The site on this DUF2283 domain-containing protein from Hyphomicrobiales poses a mixed chemical problem. Its strands and loops expose many carboxylates, interspersed with basic, aromatic and small aliphatic side chains, so a binder has to cover nonpolar surface without leaving buried polar groups unpaired. The binder here is an antibody Fv, varied in rounds, each built on the best design so far. Every structure and binding outcome described is a computational prediction, not a measurement.

Target sequence: MKTHYDPEADALYLRFADSTVAESEEVRPSVVFDFDAEGRIIAVEILDASEQLASGVHLRAFVAVAA

Starting Fv: VH: QVQLVQSGAEVKKPGASVKVSCKASGYTPRAYYDHWVRQAPGQGLEWMGYIVSRTGNTKYAQNFQDRVTMTRDTSISTAYMELSRLRSDDTAVYYCARAPFGREYDYAFAYWGQGTTVTVSS VL: DIVMSQSPSSLSASVGDRVTITCKSSQSVYNSNYDLNLLAWYQQKPGKSPKLLIYWGSNLKSGVPDRFSGSGSGTDFTLTISSLQPEDFATYYCQQSNSPITFGQGTKLEIK

Here is the predicted structure of the unmutated complex.
Amino acid sequence: MKTHYDPEADALYLRFADSTVAESEEVRPSVVFDFDAEGRIIAVEILDASEQLASGVHLRAFVAVAA
Amino acid sequence: QVQLVQSGAEVKKPGASVKVSCKASGYTPRAYYDHWVRQAPGQGLEWMGYIVSRTGNTKYAQNFQDRVTMTRDTSISTAYMELSRLRSDDTAVYYCARAPFGREYDYAFAYWGQGTTVTVSS
Amino acid sequence: DIVMSQSPSSLSASVGDRVTITCKSSQSVYNSNYDLNLLAWYQQKPGKSPKLLIYWGSNLKSGVPDRFSGSGSGTDFTLTISSLQPEDFATYYCQQSNSPITFGQGTKLEIK
């Protein structure tokens, strides 16, 4: 699973699989799912992540792998 | 499907300002970077900066830092680039380009507007 | 800023030729935060917006003919057209995306 938080966009991207994105859908406000050609979930983008995620989530831990 | 449509051509005198718009349609509402790139006649591409559509955060190329302002109106999915204190070497085609976050084309400009010609002449 | 230098500046070729265009950067375009070479190639025809061909150094954008390919890493990158077609006569630009973004000066590919 690949996880990346972009503090400039306040967006969190969680990628569960490396499959090609066939479709995307905003399943509720500020939550976008990516699907493969068979309709399976391969990723989620959480917008306004600092406002939507439960307290105690440390978004800065997901900014980058490198120092 | 996915489109960036820019405002029409402009003719300006030195010292004036110009404001170019870029309206996005056909996009899933996710995080995007709206970039501005210009091209003087017969010349290459020059990056001017970006605005993050969702947050309004900006970054400007150093050569434009003093004269450029980028804004957006999220209610109409439109980004704006304003360049002030125009001079004749600002004559160029100005493009908006969109780079998505967290998708296949990250950090590459998969989507470009049609371009806006700005002519600065005395 | 990372300076991008393309070679050659212009090139004449015939339909069916194999064409290579190189792009050198003044420092590595590899971004360790993303584990990617942040390098793209664009095609631009007169009066038109640039069109993305290759991203991340070697990945072909969907819908681009497979006669286009990209290779290289770090500071040295190459765009190859394996068998030139009439619609391929255009100007080609490389671009790196480690902020601030910079473009190569362009390579004009002309019919011989």
């Amino acid at each position: 699973m690949k996880t990346h938080y972009d503090p400039e966009a306040d967006a969190l991207y969680l990628r569960f699989a490396d499959s090609t994105v066939a479709e995307s859908e905003e399943v509720r406000p500020s939550v976008v799912f990516d699907f493969d050609a068979e309709g399976r979930i391969i990723a989620v983008e959480i917008l306004d992540a600092s406002e939507q995620l439960a307290s105690g989530v440390h978004l800065r831990a997901f900014v980058a792998v490198a120092a | 499907q996915v489109q960036l449509v820019q405002s029409g051509a402009e003719v300006k005198k030195p010292g004036a300002s110009v404001k170019v718009s870029c309206k996005a349609s056909g996009y899933t509402p996710r995080a995007y970077y709206d970039h501005w790139v210009r091209q003087a006649p017969g010349q290459g591409l020059e990056w001017m900066g970006y605005i993050v559509s969702r947050t309004g955060n900006t970054k400007y190329a150093q050569n434009f830092q003093d004269r450029v302002t980028m804004t957006r109106d999220t209610s109409i999915s439109t980004a704006y680039m304003e360049l002030s204190r125009l001079r004749s070497d600002d004559t160029a085609v100005y493009y908006c380009a969109r780079a998505p976050f967290g998708r296949e084309y990250d950090y590459a400009f998969a989507y470009w507007g049609q371009g806006t010609t700005v002519t600065v002449s005395s | 800023d990372i300076v991008m230098s393309q070679s050659p500046s212009s090139l004449s070729a015939s339909v069916g030729d194999r064409v290579t265009i190189t792009c050198k950067s003044s420092q590595s375009v590899y971004n360790s935060n993303y584990d990617l070479n942040l390098l793209a190639w664009y095609q631009q025809k007169p009066g038109k917006s640039p069109k993305l061909l290759i991203y991340w150094g070697s990945n072909l954008k969907s819908g681009v003919p497979d006669r286009f390919s990209g290779s290289g890493s770090g500071t040295d990158f190459t765009l190859t057209i394996s068998s030139l077609q009439p619609e391929d006569f255009a100007t080609y630009y490389c671009q790196q995306s480690n902020s601030p973004i910079t473009f190569g000066q362009g390579t004009k590919l002309e019919i011989k």

Numbering is sequential along each chain and follows no antibody scheme. Antibody residues are marked heavy or light, and all others belong to the target.

Round 1 makes heavy R30K in CDR-H1, where the arginine hydrogen-bonds to target Ser24, lies against Val32 and Glu45, and forms salt bridges with Asp34 and Glu45. Predicted binding is essentially unchanged, and the starting design stays. Lysine keeps the Ser24, Val32 and Asp34 contacts but gives up Glu45, which suggests that a long cationic side chain does most of the job even without a guanidinium group.

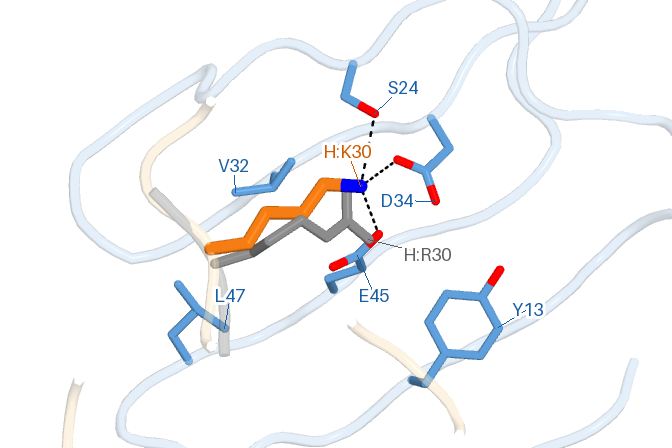
Heavy R30K near target Ser24, Val32, Asp34 and Glu45, with the old side chain in gray, the new one in orange and target residues in blue. In every panel, a dashed line is a polar contact in that particular model; only those that persist from model to model count as bonds in the text.

Round 2 tests heavy T28H, replacing a CDR-H1 threonine that rests on target Val32. Predicted affinity decreases, and the mutation is dropped. The variant cannot be placed reliably on the target, so a poor fit of the larger imidazole beside Val32 is only a conjecture.

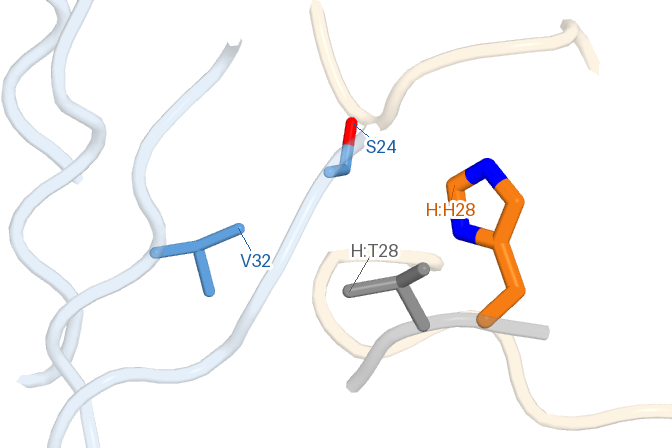
Heavy T28H, overlaid on the earlier design's pose, beside target Ser24 and Val32.

Round 3 combines heavy R30F/G102I. The arginine pairs with target Asp34 and Glu45, while the glycine, in CDR-H3, hydrogen-bonds through its backbone to Tyr13. The variant ranks lower than the starting design and is set aside. Its binding geometry is uncertain. Lost charge pairing and added bulk in CDR-H3 are both plausible causes, and this round cannot separate them.

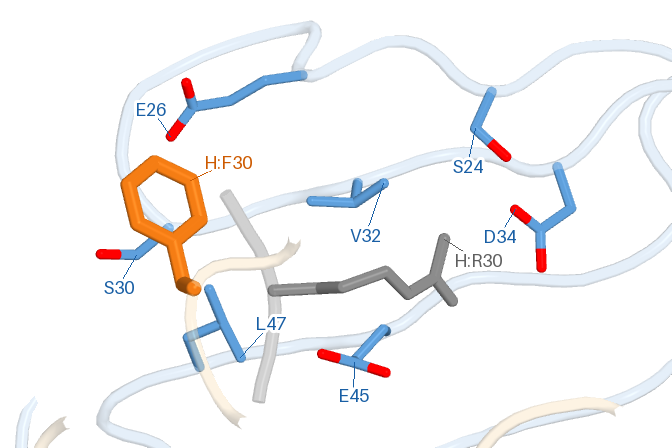
Heavy R30F, superimposed on the earlier pose, with target Ser24, Val32, Asp34 and Glu45.

In round 4, heavy R103G removes a CDR-H3 side chain that only grazes target Ser24 and Asp34. Predicted affinity rises sharply, making this the best design so far. The glycine backbone hydrogen-bonds to Tyr13 and Arg15, heavy Phe101 extends its packing to Leu12 and Glu45, and heavy Tyr27 gains a hydrogen bond to Glu26, although some CDR-H1 packing is lost. Removing a large, little-used side chain probably lets the loop settle closer and bind through its main chain.

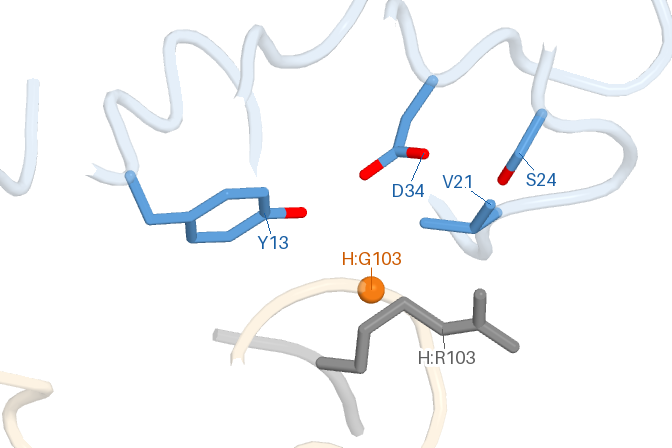
Heavy R103G with target Tyr13, Val21, Ser24 and Asp34.

Round 5 introduces light N98Y at a CDR-L3 asparagine that has no stable contact with the target. The variant ranks about level with the best design so far and is not carried forward. The tyrosine reaches target Ala66, but that small patch of packing apparently adds little in this background.

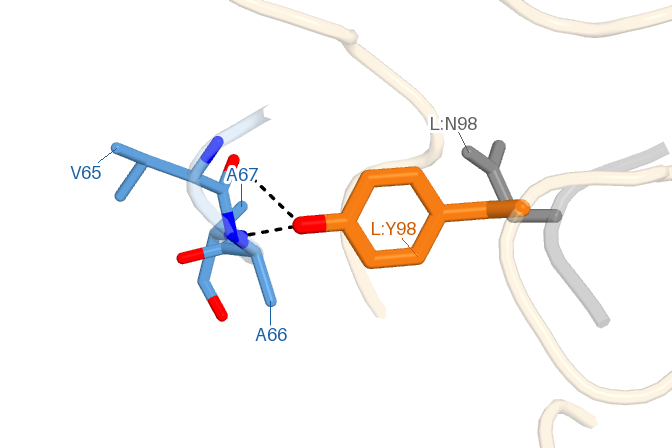
Light N98Y beside target Val65, Ala66 and Ala67.

Round 6 makes heavy R54W/G102R. In the best design so far, the CDR-H2 arginine hydrogen-bonds to target Ser30 and leans on Leu47, and the glycine lightly brushes Tyr13 and Glu45. By the model, the variant is far less likely to bind, and it is discarded. No dependable arrangement of the complex emerges. Tryptophan may suit the polar contact poorly, or arginine may crowd CDR-H3, but neither effect is isolated.

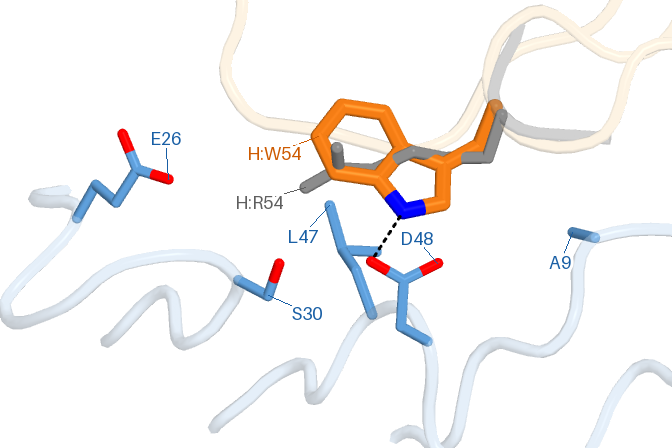
Heavy R54W among target Ser30, Leu47 and Asp48.

Round 7 applies heavy G102A/E104D. The glycine sits at the margin of target Tyr13 and Glu45, and the glutamate lies against Thr20 and Val21 and hydrogen-bonds to the Val21 backbone. Predicted binding is reduced, so the pair is not kept. Alanine contacts Tyr13, and aspartate holds Val21 while forming a salt bridge with Arg15. However, the hydrogen bonds from heavy Gly103 to Tyr13 and from heavy Tyr27 to Glu26 disappear. A small displacement of the loop by either mutation could account for the result.

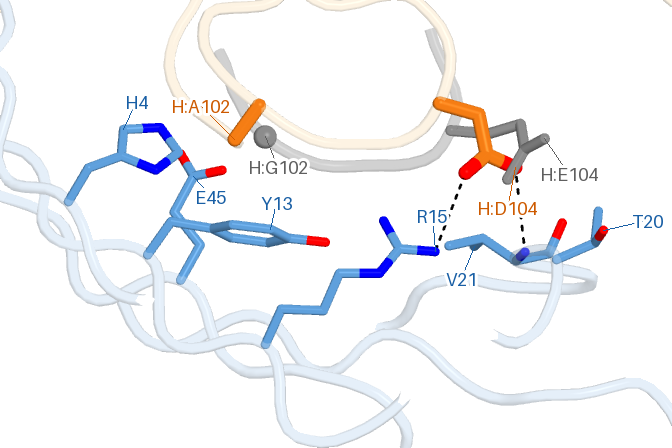
Heavy G102A/E104D with target Tyr13, Arg15, Thr20 and Val21.

Round 8 turns to heavy F101N. This CDR-H3 phenylalanine nestles among target His4, Asp6, Ala11, Leu12, Tyr13 and Glu45. Predicted affinity falls steeply, and phenylalanine stays. Asparagine makes no lasting contact, and heavy Glu104 loses its hold on Thr20 and the Val21 backbone. A small amide presumably cannot fill the space left by the ring, which seems also to steady the rest of the loop.

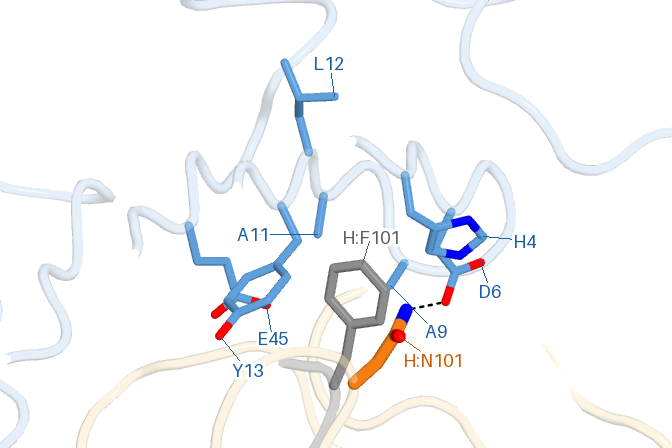
Heavy F101N amid target His4, Asp6, Ala11, Leu12, Tyr13 and Glu45.

In round 9, heavy D106M replaces a CDR-H3 aspartate that makes no consistent contact with the target. Predicted affinity increases, and the variant becomes the best design so far. Methionine packs against target His4, and heavy Pro29 and heavy Arg30 recover packing in CDR-H1, while heavy Tyr107 loses a hydrogen bond to Asp6. The likely benefit is the exchange of an unpaired carboxylate, near an already acidic surface, for a flexible nonpolar group that can cover the histidine ring.

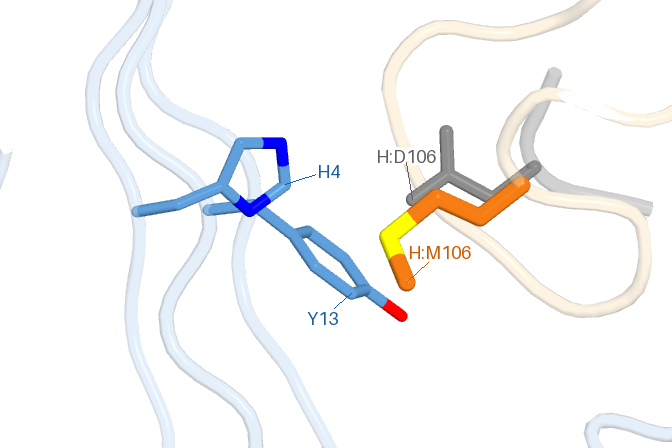
Heavy D106M next to target His4 and Tyr13.

Round 10 pairs heavy Y33H/G103I. The CDR-H1 tyrosine hydrogen-bonds to target Asp6, and the glycine backbone to Tyr13. This variant ranks far lower and is rejected. Its position on the target is too uncertain for contacts to be read. Histidine may be too short to reach Asp6, and isoleucine may obstruct the close approach that glycine allows.

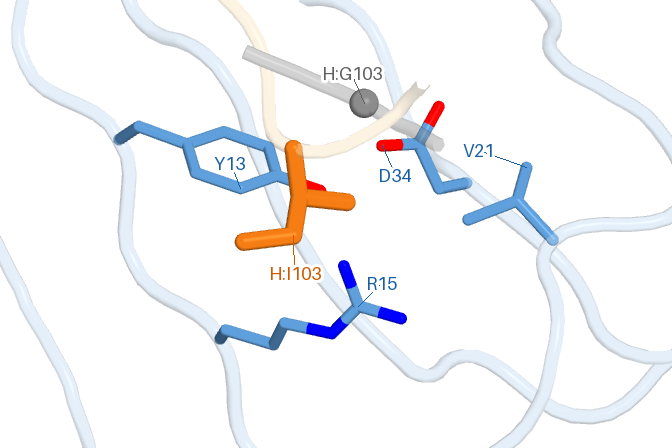
Heavy G103I, overlaid on the earlier pose, with target Tyr13, Arg15, Val21 and Asp34.

Round 11 tests heavy Y50N in CDR-H2, where the tyrosine now only skims target Glu8. Predicted affinity holds about steady, and the tyrosine is retained. Asparagine finds no regular partner, and light Tyr34 loses its packing against Arg15. The ring at heavy position 50 thus appears to contribute little at this stage.

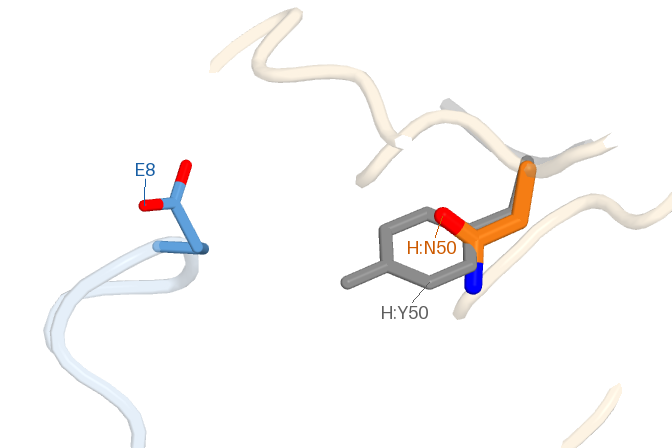
Heavy Y50N near target Glu8.

Round 12 makes heavy F101L. Besides packing among target His4, Asp6, Ala11, Leu12, Tyr13 and Glu45, the phenylalanine now has a backbone hydrogen bond to His4. Predicted binding is greatly reduced, and the mutation is dropped. Leucine touches only Asp6, and new contacts from heavy Met106 to Tyr13 and heavy Tyr107 to Asp6 do not compensate. Hydrophobicity alone seems insufficient, and the size and flat shape of the ring probably matter.

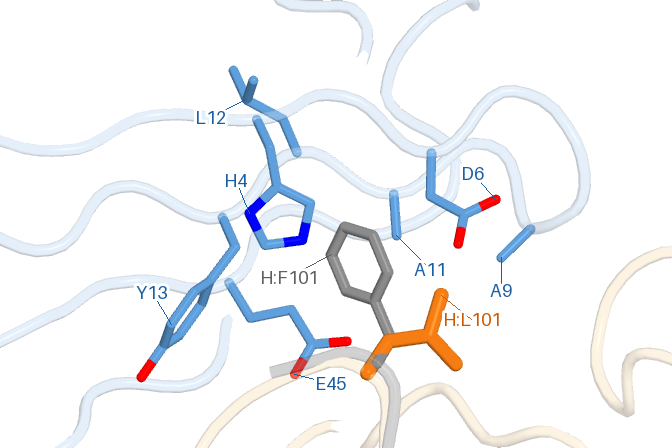
Heavy F101L with target His4, Asp6, Ala11, Leu12, Tyr13 and Glu45.

Round 13 spans both chains with heavy T55N/light Y34W. The CDR-H2 threonine hydrogen-bonds to the backbone of target Glu8 and touches Ala9. The CDR-L1 tyrosine lies across Lys2, Thr3, His4, Tyr13 and Arg15, with hydrogen bonds to Lys2, His4 and Tyr13. The model makes this variant less likely to bind, and neither mutation is kept. Asparagine preserves the Glu8 bond but leaves Ala9. Tryptophan retains only the backbone bond to Lys2 and packing against His4 and Tyr13, and heavy Phe101 loses its bond to His4. Disruption of the tyrosine's polar network is a plausible cause, though the heavy mutation may share responsibility.

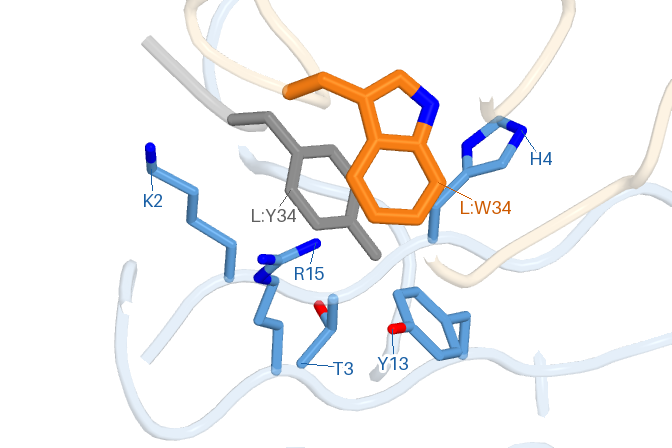
Light Y34W against target Lys2, Thr3, His4, Tyr13 and Arg15.

Round 14 combines heavy E104D/light N98Y. The glutamate at this point has a salt bridge to target Arg15, packing with Thr20 and Val21, and a hydrogen bond to the Val21 backbone, while the asparagine has no stable partner. Predicted binding is improved, and both mutations enter the best design so far. Aspartate reproduces the glutamate's contacts, and tyrosine both covers Ala66 and hydrogen-bonds to its backbone, although light Tyr34 slips off Arg15. The added bond may help, as may a shorter acid with less flexibility to lose. Neither mutation can take sole credit, since light N98Y was neutral in an earlier background and heavy E104D has not been tried alone.

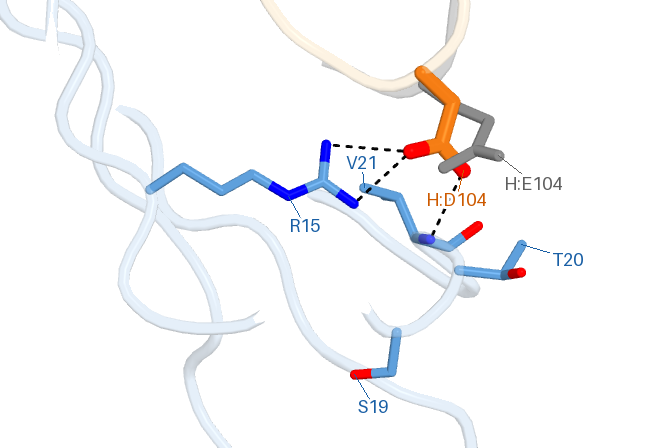
Heavy E104D beside target Arg15, Ser19, Thr20 and Val21.

In round 15, light S32I replaces a CDR-L1 serine in marginal contact with target Val65. There is no appreciable change in predicted affinity, and serine stays. Isoleucine does not engage the target consistently, which suggests that the position is too peripheral for the added nonpolar surface to count.

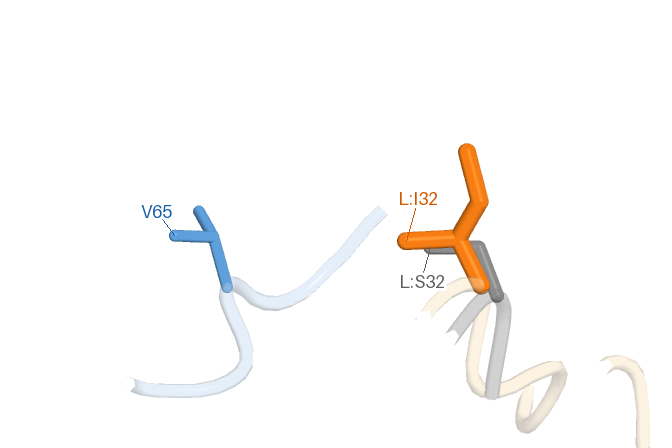
Light S32I near target Val65.

Round 16 applies heavy G103V/light Y98L. The glycine backbone hydrogen-bonds to target Tyr13, and the tyrosine packs against Ala66 and bonds to its backbone. Predicted affinity decreases by a large margin, and the pair is discarded. Valine scarcely reaches Tyr13, and leucine leaves Ala66. Heavy Gly102 picks up a backbone bond to Tyr13, but heavy Asp104 loses its Arg15 salt bridge and Thr20 packing, and heavy Phe101 its bond to His4. The pattern is consistent with a branched side chain distorting CDR-H3, though the light mutation may also contribute.

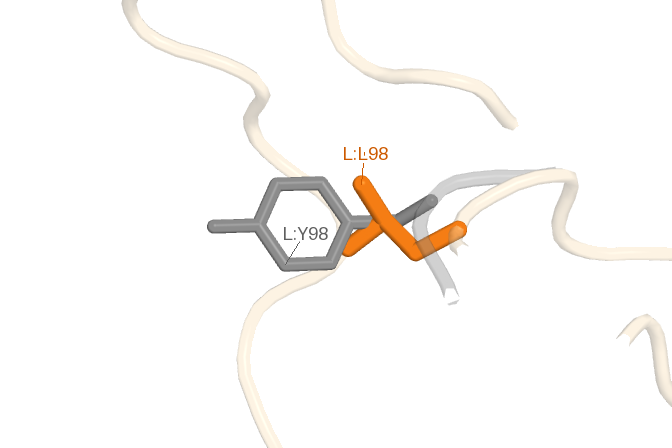
Light Y98L, with the old binder overlaid on the new pose and no target residue close enough to be drawn.

Round 17 tests heavy F101Q, replacing the ring seated among target His4, Asp6, Ala11, Leu12, Tyr13 and Glu45. The variant ranks far lower, and phenylalanine is retained. Glutamine keeps the backbone hydrogen bond to His4 but none of the packing. Together with the asparagine and leucine variants, this points to ring packing as the main contribution of the position.

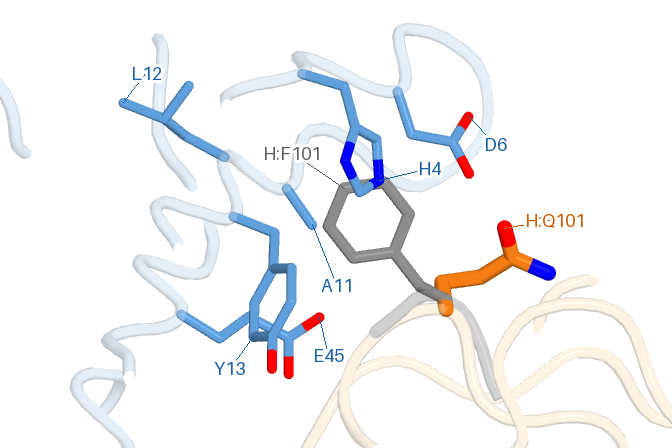
Heavy F101Q among target His4, Asp6, Ala11, Leu12, Tyr13 and Glu45.

The best design overall is that of round 14. It carries heavy R103G/E104D/D106M and light N98Y, ranks far higher than the starting design, and has a confidently predicted interface.

Final Fv: VH: QVQLVQSGAEVKKPGASVKVSCKASGYTPRAYYDHWVRQAPGQGLEWMGYIVSRTGNTKYAQNFQDRVTMTRDTSISTAYMELSRLRSDDTAVYYCARAPFGGDYMYAFAYWGQGTTVTVSS VL: DIVMSQSPSSLSASVGDRVTITCKSSQSVYNSNYDLNLLAWYQQKPGKSPKLLIYWGSNLKSGVPDRFSGSGSGTDFTLTISSLQPEDFATYYCQQSYSPITFGQGTKLEIK

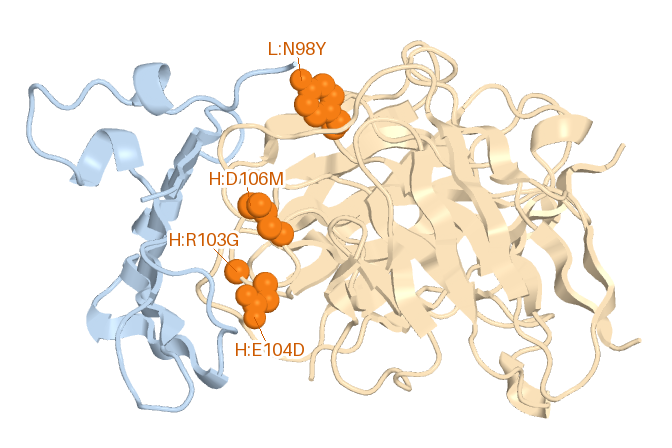
The whole final complex, with the target in pale blue, the binder in pale orange and the side chains that differ from the start as orange spheres.

The predictions favor a binder built around a closely fitting CDR-H3. It has phenylalanine at heavy 101 to fill the site around target His4, Ala11 and Tyr13, glycine at heavy 103 to bring the backbone to Tyr13, an acid at heavy 104 for Arg15, and nonpolar methionine in preference to aspartate at heavy 106 against His4. Around this core, a long cation at heavy 30, either arginine or lysine, meets Asp34, while heavy Arg54 pairs with Asp48 and heavy Tyr33 bonds to Asp6. Tyrosines at light 34 and light 98 combine packing with hydrogen bonds near the two ends of the target chain. Support for heavy Arg54 and these tyrosines comes from modelled contacts and paired mutations, so it is less direct. Heavy 50 and light 32 tolerate the substitutions tried, without gain.

The predictions disfavor aliphatic or amide replacements for heavy Phe101, bulk at heavy 103 and histidine at heavy 28. They also argue, more tentatively, against removing the charge at heavy 30 or adding a side chain to heavy Gly102, changes that rank lower wherever they appear but are never tested alone.